# Tuning a minibinder against a ChrR-like cupin domain

The starting design is an 82-residue minibinder with three helices, set against a ChrR-like cupin domain-containing protein from the Terrabacteria group.

Target sequence: MKIDKDGGLVIDTDAMEWRTLAPGVGIKVLRLDRASEEWTIMIRSEKGSVLPPHQHIGNSEIYIIKGAGHHEQAGHFKTGDYVLEPDGATHSPLFFNEEVIQIMFAKGPSQFLDENGNPTFLMDVNMLSGFAEEHVLASA

Starting binder: MVDVEGMERRMVEAIRRATSPGFLAALKGMFLAGADYNIALREELAATTGSRRERREYRREARAYRRMKRRLERAIAEKERQ

This is the structural model for those sequences.
């Protein structure tokens, strides 16, 4: 990681390790900001894998780096697409027809839900710090 | 075809590497919720598909995720005792 004089940084994400978040899902934590509760991660989803249902608290913006998939009822996405998941959005299952790599910019926590819609656990800066490499933790 | 065995190995390794009770709790939450969701999804797809072949495949996948979940639970419990 290289940090310029104004606090800007360059990270060689190819040099980072994918850390297992869930069945078939790995992440690279790029930025954690405790003051704003914002975080940035790259996500690699294997073909056929999905995350549990969750609701965003704050906007989440996604760019599809590689691959394609679809929401069962919402439509298709592919390499190069920008996806906005607005505050309060609850995700239905995503179907990945191939490996998908995406980058996500979150403006707040993600509240995970059980099959009955009840809250289970929170994905936030604190939770994600356990998946972060040391250089990311130092800049949080 | 989903590689559940590969998923399991990576997840068990992550559990065994966990260095704090708080991080282990986060892994437990996400790993078990992920397993439960993937089981439920395959069971629902099996119940709704008109294809006998797809129904068999979804049920086979659900069973694989159930086996993985049991092994994750054992690994987590073992780690919690440390």
């Amino acid at each position: 990681m290289k940090i310029d004089k104004d606090g800007g940084l360059v990270i060689d994400t190819d040099a980072m390790e994918w850390r297992t978040l869930a069945p078939g899902v790995g992440i690279k934590v790029l930025r954690l900001d405790r003051a704003s509760e914002e975080w940035t991660i790259m996500i690699r989803s294997e073909k056929g894998s999905v995350l549990p249902p969750h609701q965003h608290i704050g906007n989440s913006e996604i760019y599809i780096i590689k691959g394609a998939g679809h929401h069962e009822q919402a439509g298709h996405f592919k390499t190069g697409d920008y996806v906005l998941e607005p505050d309060g959005a609850t995700h239905s299952p995503l179907f990945f027809n191939e490996e998908v790599i995406q980058i996500m910019f979150a403006k707040g926590p993600s509240q995970f839900l059980d099959e009955n819609g009840n809250p289970t656990f929170l994905m936030d800066v604190n939770m994600l710090s356990g998946f972060a490499e040391e250089h990311v933790l130092a800049s949080a | 075809m989903v590689d559940v065995e590969g998923m399991e190995r990576r997840m068990v390794e992550a559990i065994r590497r966990a260095t704090s009770p708080g991080f282990l709790a986060a892994l437990k939450g996400m790993f078990l919720a992920g397993a439960d969701y993937n089981i439920a999804l395959r069971e629902e797809l099996a119940a709704t598909t008109g294809s006998r072949r797809e129904r068999r495949e979804y049920r086979r996948e659900a069973r694989a995720y159930r086996r993985m979940k049991r092994r994750l639970e054992r690994a987590i419990a073992e780690k919690e005792r440390q």

The binder's second helix makes most of the contacts. Its Phe23 and Leu27 lean on a target helix at Phe131, its Met30 and Phe31 meet the strand around Leu21, and its Tyr37 rests among loop residues including Val50 and Pro52. The first helix supplies salt bridges, and both it and the third helix touch the target's Pro23.

All structures and binding changes here are computed, not measured. Each step mutates the binder and is compared with the parent, the best design so far.

## Step 1: Arg42→Ser

Q: What happens when this second-helix arginine becomes a short, neutral serine?

A: Computed binding goes down. Arg42 hydrogen-bonds to the backbone of the target's Gly48, whereas serine, probably too short to reach, finds no lasting partner. The binder's Val2 now touches Gly48, apparently without making up the loss. The starting design remains the parent.

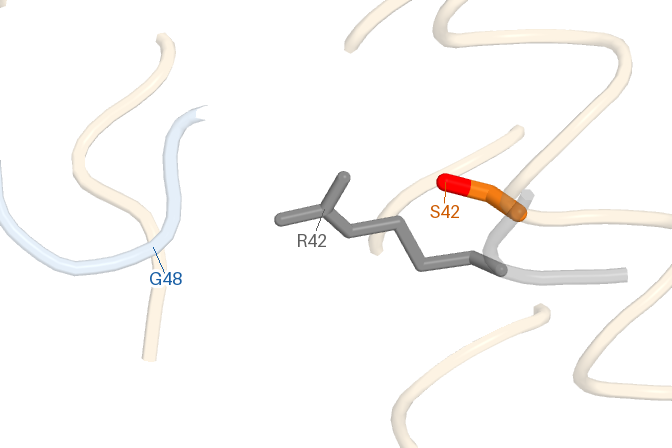
Arg42→Ser near the target's Gly48, with the old side chain in gray, the new one in orange and target residues in blue. Only one of the repeated predictions is pictured each time, with dashes for its possible hydrogen bonds; some don't hold up in repeat predictions, and the text doesn't count them.

## Step 2: Met30→Phe

Q: How does an aromatic ring fare in the middle of the second helix?

A: The variant is inferior by the score and is dropped. Methionine touches the target's Leu21, Ala22, Phe112 and Phe121. Phenylalanine gives up Ala22 and adds Met123 and Met127. These are suitably greasy neighbors, but a bulky, rigid ring may be harder to fit among them.

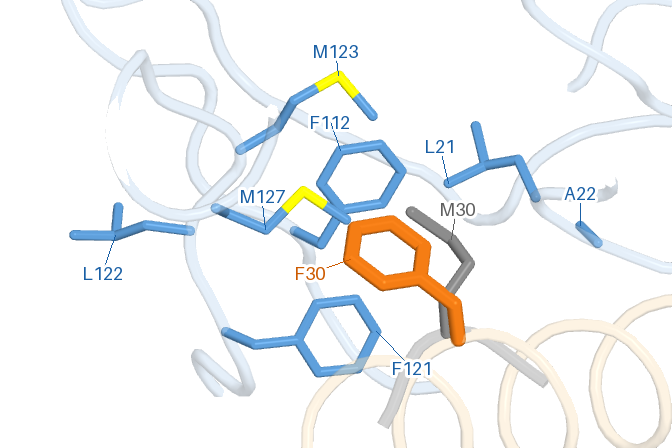
Met30→Phe among the target's Leu21, Ala22, Phe112, Phe121, Met123 and Met127.

## Step 3: Leu45→Lys

Q: What does lysine do in place of leucine farther along that helix?

A: This design is more likely to bind, by the model, and becomes the parent. Leu45 only grazes the target's Phe95, while lysine rests against it, perhaps thanks to its longer hydrocarbon stem. Elsewhere, the binder's Ala33 loses the target's Phe121, and its Arg17 nears the like-charged target Arg19, so the contacts explain the gain only in part.

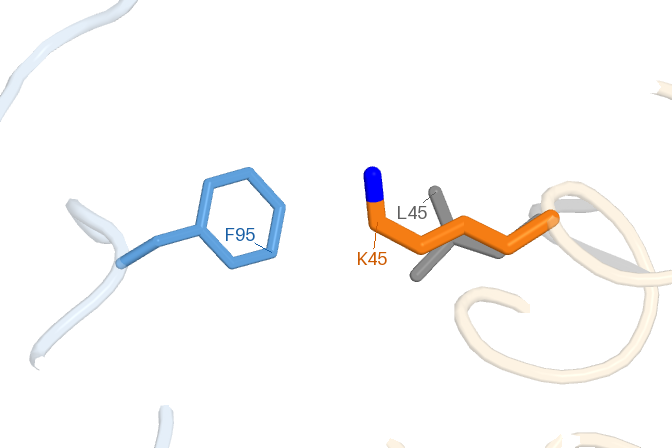
Leu45→Lys beside the target's Phe95.

## Step 4: Phe23→Leu

Q: How does leucine compare with phenylalanine against the target's helix?

A: Computed binding falls sharply, and the parent keeps Phe23. Both side chains touch the target's Gly130 and Phe131, so no partner goes missing. A flat ring plausibly covers the exposed surface at glycine and meets the neighboring aromatic better than branched leucine does.

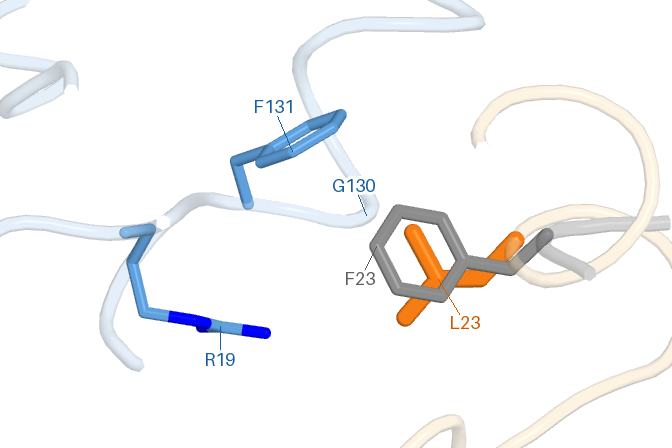
Phe23→Leu with the target's Arg19, Gly130 and Phe131.

## Step 5: Met30→Ala

Q: What follows from trimming position 30 to a methyl group?

A: The mutation is predicted to be beneficial, and it joins Lys45 in the parent. Of methionine's target partners, alanine keeps only Phe121. However, the binder's Ala33 now meets Thr120 and Phe121, and its Tyr65 reaches Pro23. Binder Phe31 loses Ala22, and binder Arg17 is no longer close to the target's Arg19. Removing bulk seems to let the surrounding surfaces settle together more comfortably.

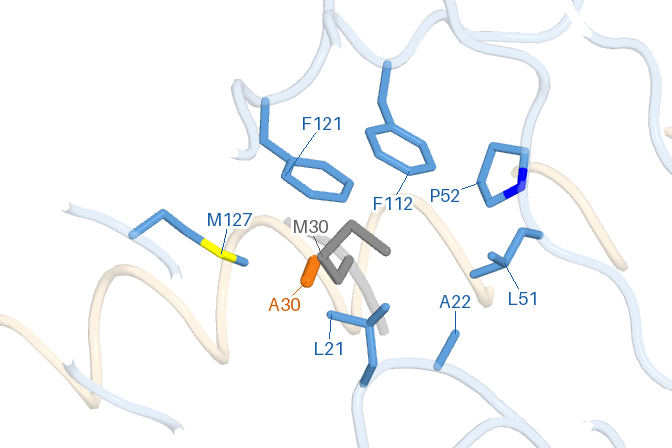
Met30→Ala with the target's Leu21, Ala22, Phe112 and Phe121.

## Step 6: Ala33→Ser

Q: What is the effect of adding a hydroxyl one helical turn along?

A: The model finds this variant far less likely to bind, and it is discarded. Ala33 lies against the target's Thr120 and Phe121. With serine, the binder cannot be placed reliably, so there are no new contacts to interpret. One possibility is that this snug spot cannot satisfy a polar group.

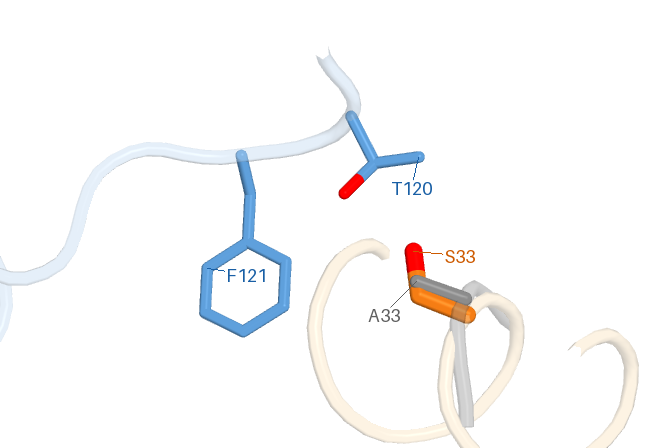
Ala33→Ser laid onto the parent's pose, beside the target's Thr120 and Phe121.

## Step 7: Gly34→Ser

Q: What happens when the neighboring glycine acquires a side chain?

A: Computed binding declines, so Gly34 stays. Glycine just brushes the target's Pro23, and serine makes fuller contact with it. The binder's Phe31 also regains Ala22, but its Arg10 comes near the target's positively charged Arg44. That repulsion, or crowding where the helix passes close to the target, could outweigh the added contact.

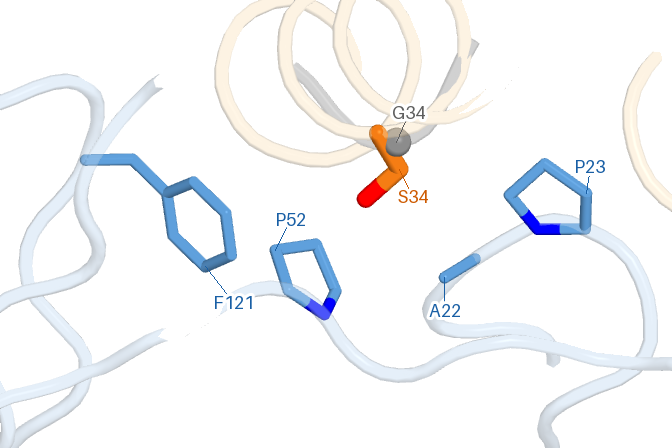
Gly34→Ser near the target's Ala22, Pro23, Pro52 and Phe121.

## Step 8: Arg10→Lys

Q: How does exchanging one positive residue for another play out in the first helix?

A: The swap is predicted to be roughly neutral, and the parent is unchanged. Lysine preserves arginine's salt bridge with the target's Glu46, though it also sits near the like-charged Arg44. Either positive side chain appears able to serve here.

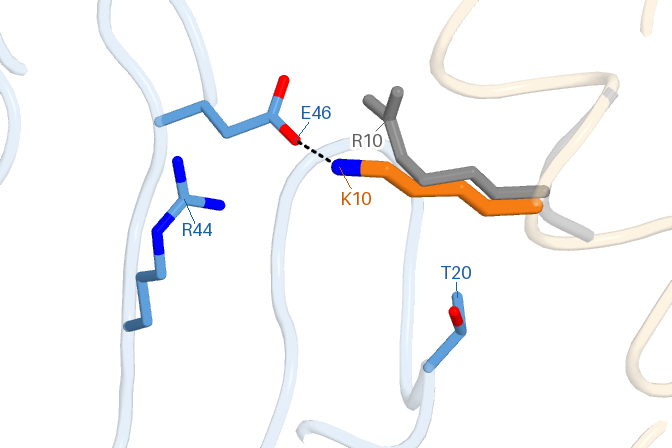
Arg10→Lys with the target's Arg44 and Glu46.

## Step 9: Ala26→Tyr

Q: What does a tyrosine bring to this small position in the second helix?

A: By the score, the result is far inferior and is set aside. In the parent, Ala26 makes only glancing contact with the target's Met127. Tyrosine instead meets Pro52, Phe112 and Phe121, with the binder docked differently. The ring probably does not fit the original arrangement, and its new contacts come at the cost of that pose.

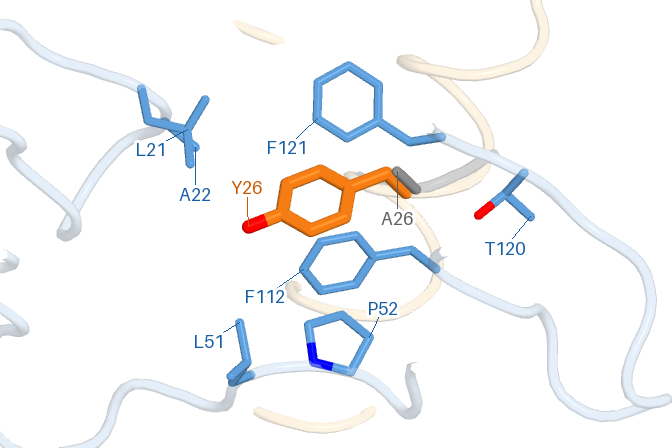
Ala26→Tyr with the parent laid onto the new pose, near the target's Pro52, Phe112 and Phe121.

## Step 10: Tyr37→Phe

Q: What changes when the ring at position 37 has no hydroxyl?

A: The mutation is predicted to be strongly deleterious, so tyrosine stays. Tyr37 touches the target's Val50, Pro52, Pro53, Pro93, Asp114 and Glu115, and phenylalanine retains all but Asp114. Tyrosine may suit this site by offering a ring to the prolines and a polar tip to the acidic edge, although no specific hydrogen bond is identified.

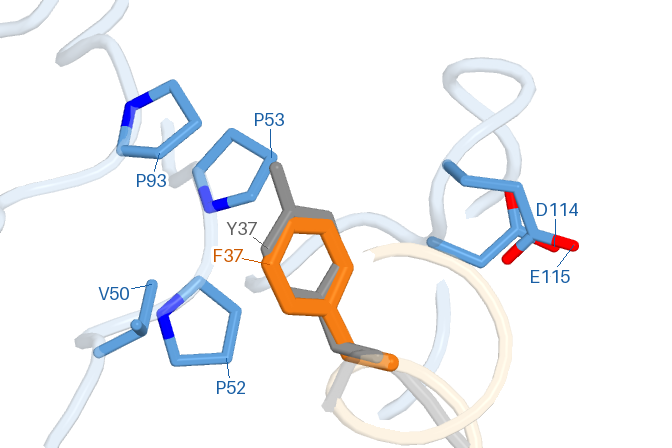
Tyr37→Phe among the target's Val50, Pro52, Pro53, Pro93, Asp114 and Glu115.

## Step 11: Arg10→Glu

Q: How does the interface respond to a reversed charge at position 10?

A: Computed binding drops, and Arg10 is retained. The salt bridge to the target's Glu46 gives way to two negative side chains lying close together. Alongside the tolerated lysine, this suggests that the sign of the charge matters more than the exact shape carrying it.

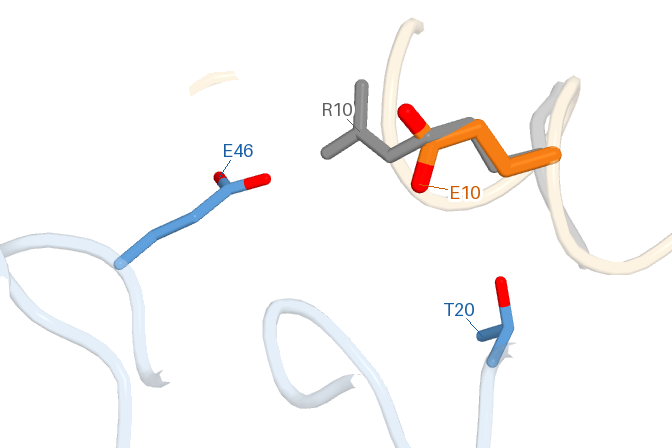
Arg10→Glu with the target's Thr20 and Glu46.

## Step 12: Phe31→Tyr

Q: What does a hydroxyl do on the ring facing the target's strand?

A: It leaves the design much less likely to bind, by the model, and is not kept. Phe31 lies against the target's Thr20 and Leu21. Tyrosine keeps both, adds Ala22 and hydrogen-bonds to the Thr20 backbone. These contacts do not explain the decline, though stripping water from a hydroxyl can cost more than a new bond repays.

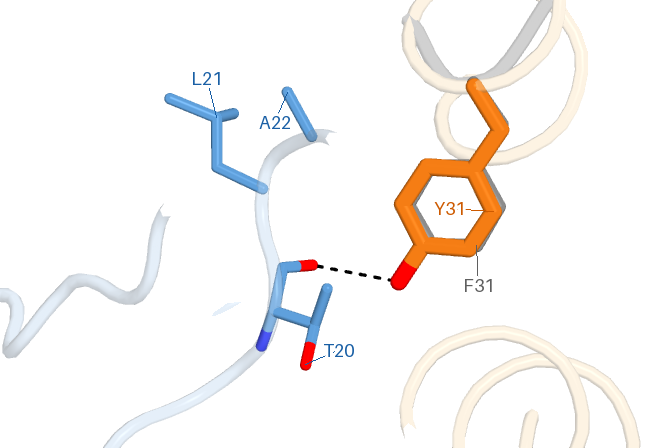
Phe31→Tyr beside the target's Thr20, Leu21 and Ala22.

## Step 13: Ala30→Leu

Q: How does a branched hydrophobic residue compare with alanine at position 30?

A: Computed binding goes down steeply, and alanine remains. Leucine adds the target's Leu21, Met127 and Phe131 to alanine's contact with Phe121. Meanwhile, the binder's Ala33 loses Phe121 and its Tyr65 loses Pro23. Taken with methionine and phenylalanine, the result suggests that a large side chain here props the surfaces apart.

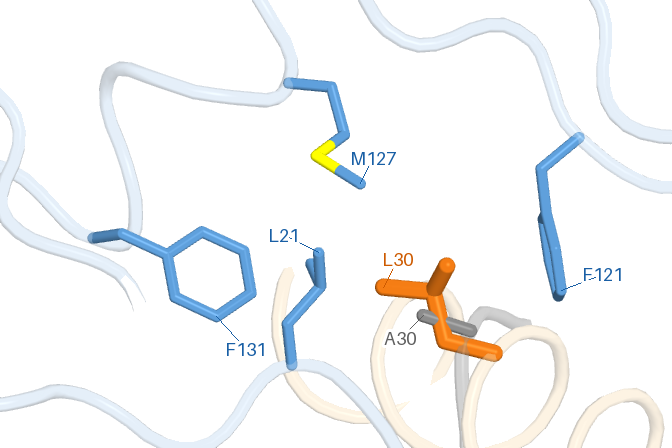
Ala30→Leu among the target's Leu21, Phe121, Met127 and Phe131.

## Step 14: Met7→Phe

Q: What comes of putting an aromatic residue early in the first helix?

A: The change is predicted to be highly deleterious and goes no further. Methionine and phenylalanine both touch the target's Pro23 and Gly24, so the contacts offer no clear cause. Flexible methionine may simply follow this loop's contour better than a stiff ring.

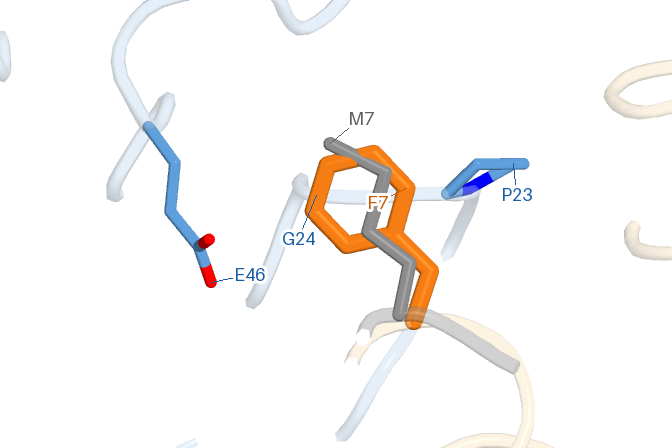
Met7→Phe near the target's Pro23, Gly24 and Glu46.

## Step 15: Phe23→Leu

Q: How does this mutation behave now that the parent carries Ala30?

A: It is again inferior by the score, though less severely than in step 4, and is dropped. Leucine still touches the target's Gly130 and Phe131, as phenylalanine does. Seeing the same direction in two backgrounds supports a preference for the ring's broad face.

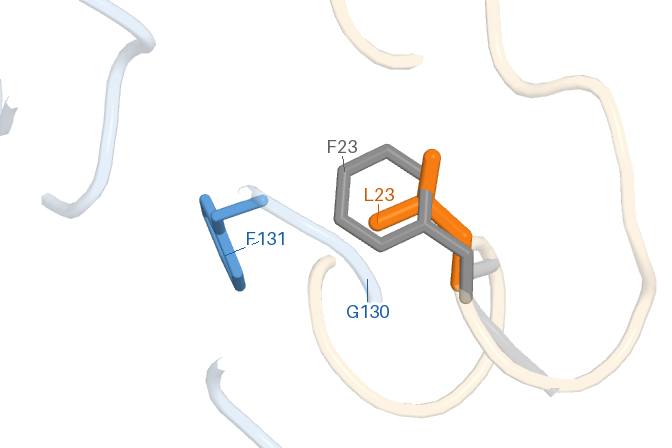
Phe23→Leu against the target's Gly130 and Phe131.

## Step 16: Phe23→Ser

Q: And what about a small polar residue at the same position?

A: The model rates this variant less likely to bind, so Phe23 stays. Serine keeps the contact with the target's Gly130 but loses Phe131. Since leucine reaches both and also falls short, aromatic shape seems to matter beyond merely touching Phe131.

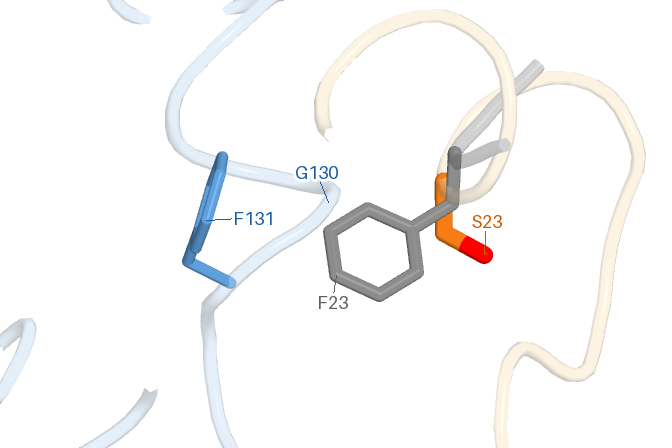
Phe23→Ser with the target's Gly130 and Phe131.

## Step 17: Arg17→Tyr

Q: What happens when tyrosine replaces this first-helix arginine?

A: Computed binding falls a long way, and the parent stands. The binder's Arg17 forms a salt bridge with the target's Glu17, while uncharged tyrosine holds no persistent target contact. The binder's Tyr65 also loses Pro23, suggesting that the ion pair helps position more than its immediate surroundings.

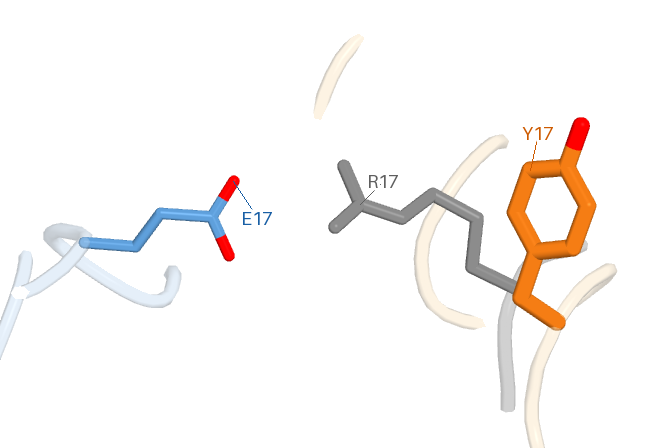
Arg17→Tyr near the target's Glu17.

## The final design: Met30→Ala + Leu45→Lys

The best design is the parent established in step 5. It is far superior to the start by the score, and its interface is modelled with confidence.

Final binder: MVDVEGMERRMVEAIRRATSPGFLAALKGAFLAGADYNIALREEKAATTGSRRERREYRREARAYRRMKRRLERAIAEKERQ

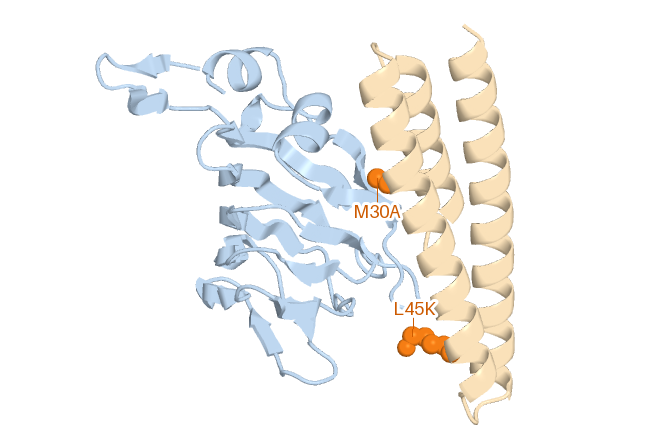
The final complex, with the target in pale blue, the binder in pale orange and the Met30→Ala + Leu45→Lys side chains as orange spheres.

## What this target wants from a binder

The predictions favor a second helix that combines particular aromatic residues with small ones. The rings are Phe23 against the target's Gly130 and Phe131, Phe31 against Thr20 and Leu21, and Tyr37 among the loop prolines and acidic residues. Between them, the model prefers alanine at binder positions 26, 30 and 33, and glycine at 34.

Around this core, it favors flexible Met7 by the target's Pro23, a positive residue at 10 for Glu46, and Arg17 for Glu17. Arginine also beats serine at 42, and lysine beats leucine at 45, although neither position is among the final model's steady contacts. Binder residues Met11, Leu27, Ala40, Leu41, Tyr65 and Met68 complete the interface, but their preferences are untested.

The predictions argue against bulk at binder positions 26 and 30, serine at 33 or 34, a negative charge at 10, and phenylalanine at 7. They also discourage removing the charge at 17 or the ring at 23, and interchanging phenylalanine and tyrosine at 31 or 37. On this surface, a side chain with more partners is often the poorer choice in the model, so each mutation is best judged by how the whole binder sits afterward.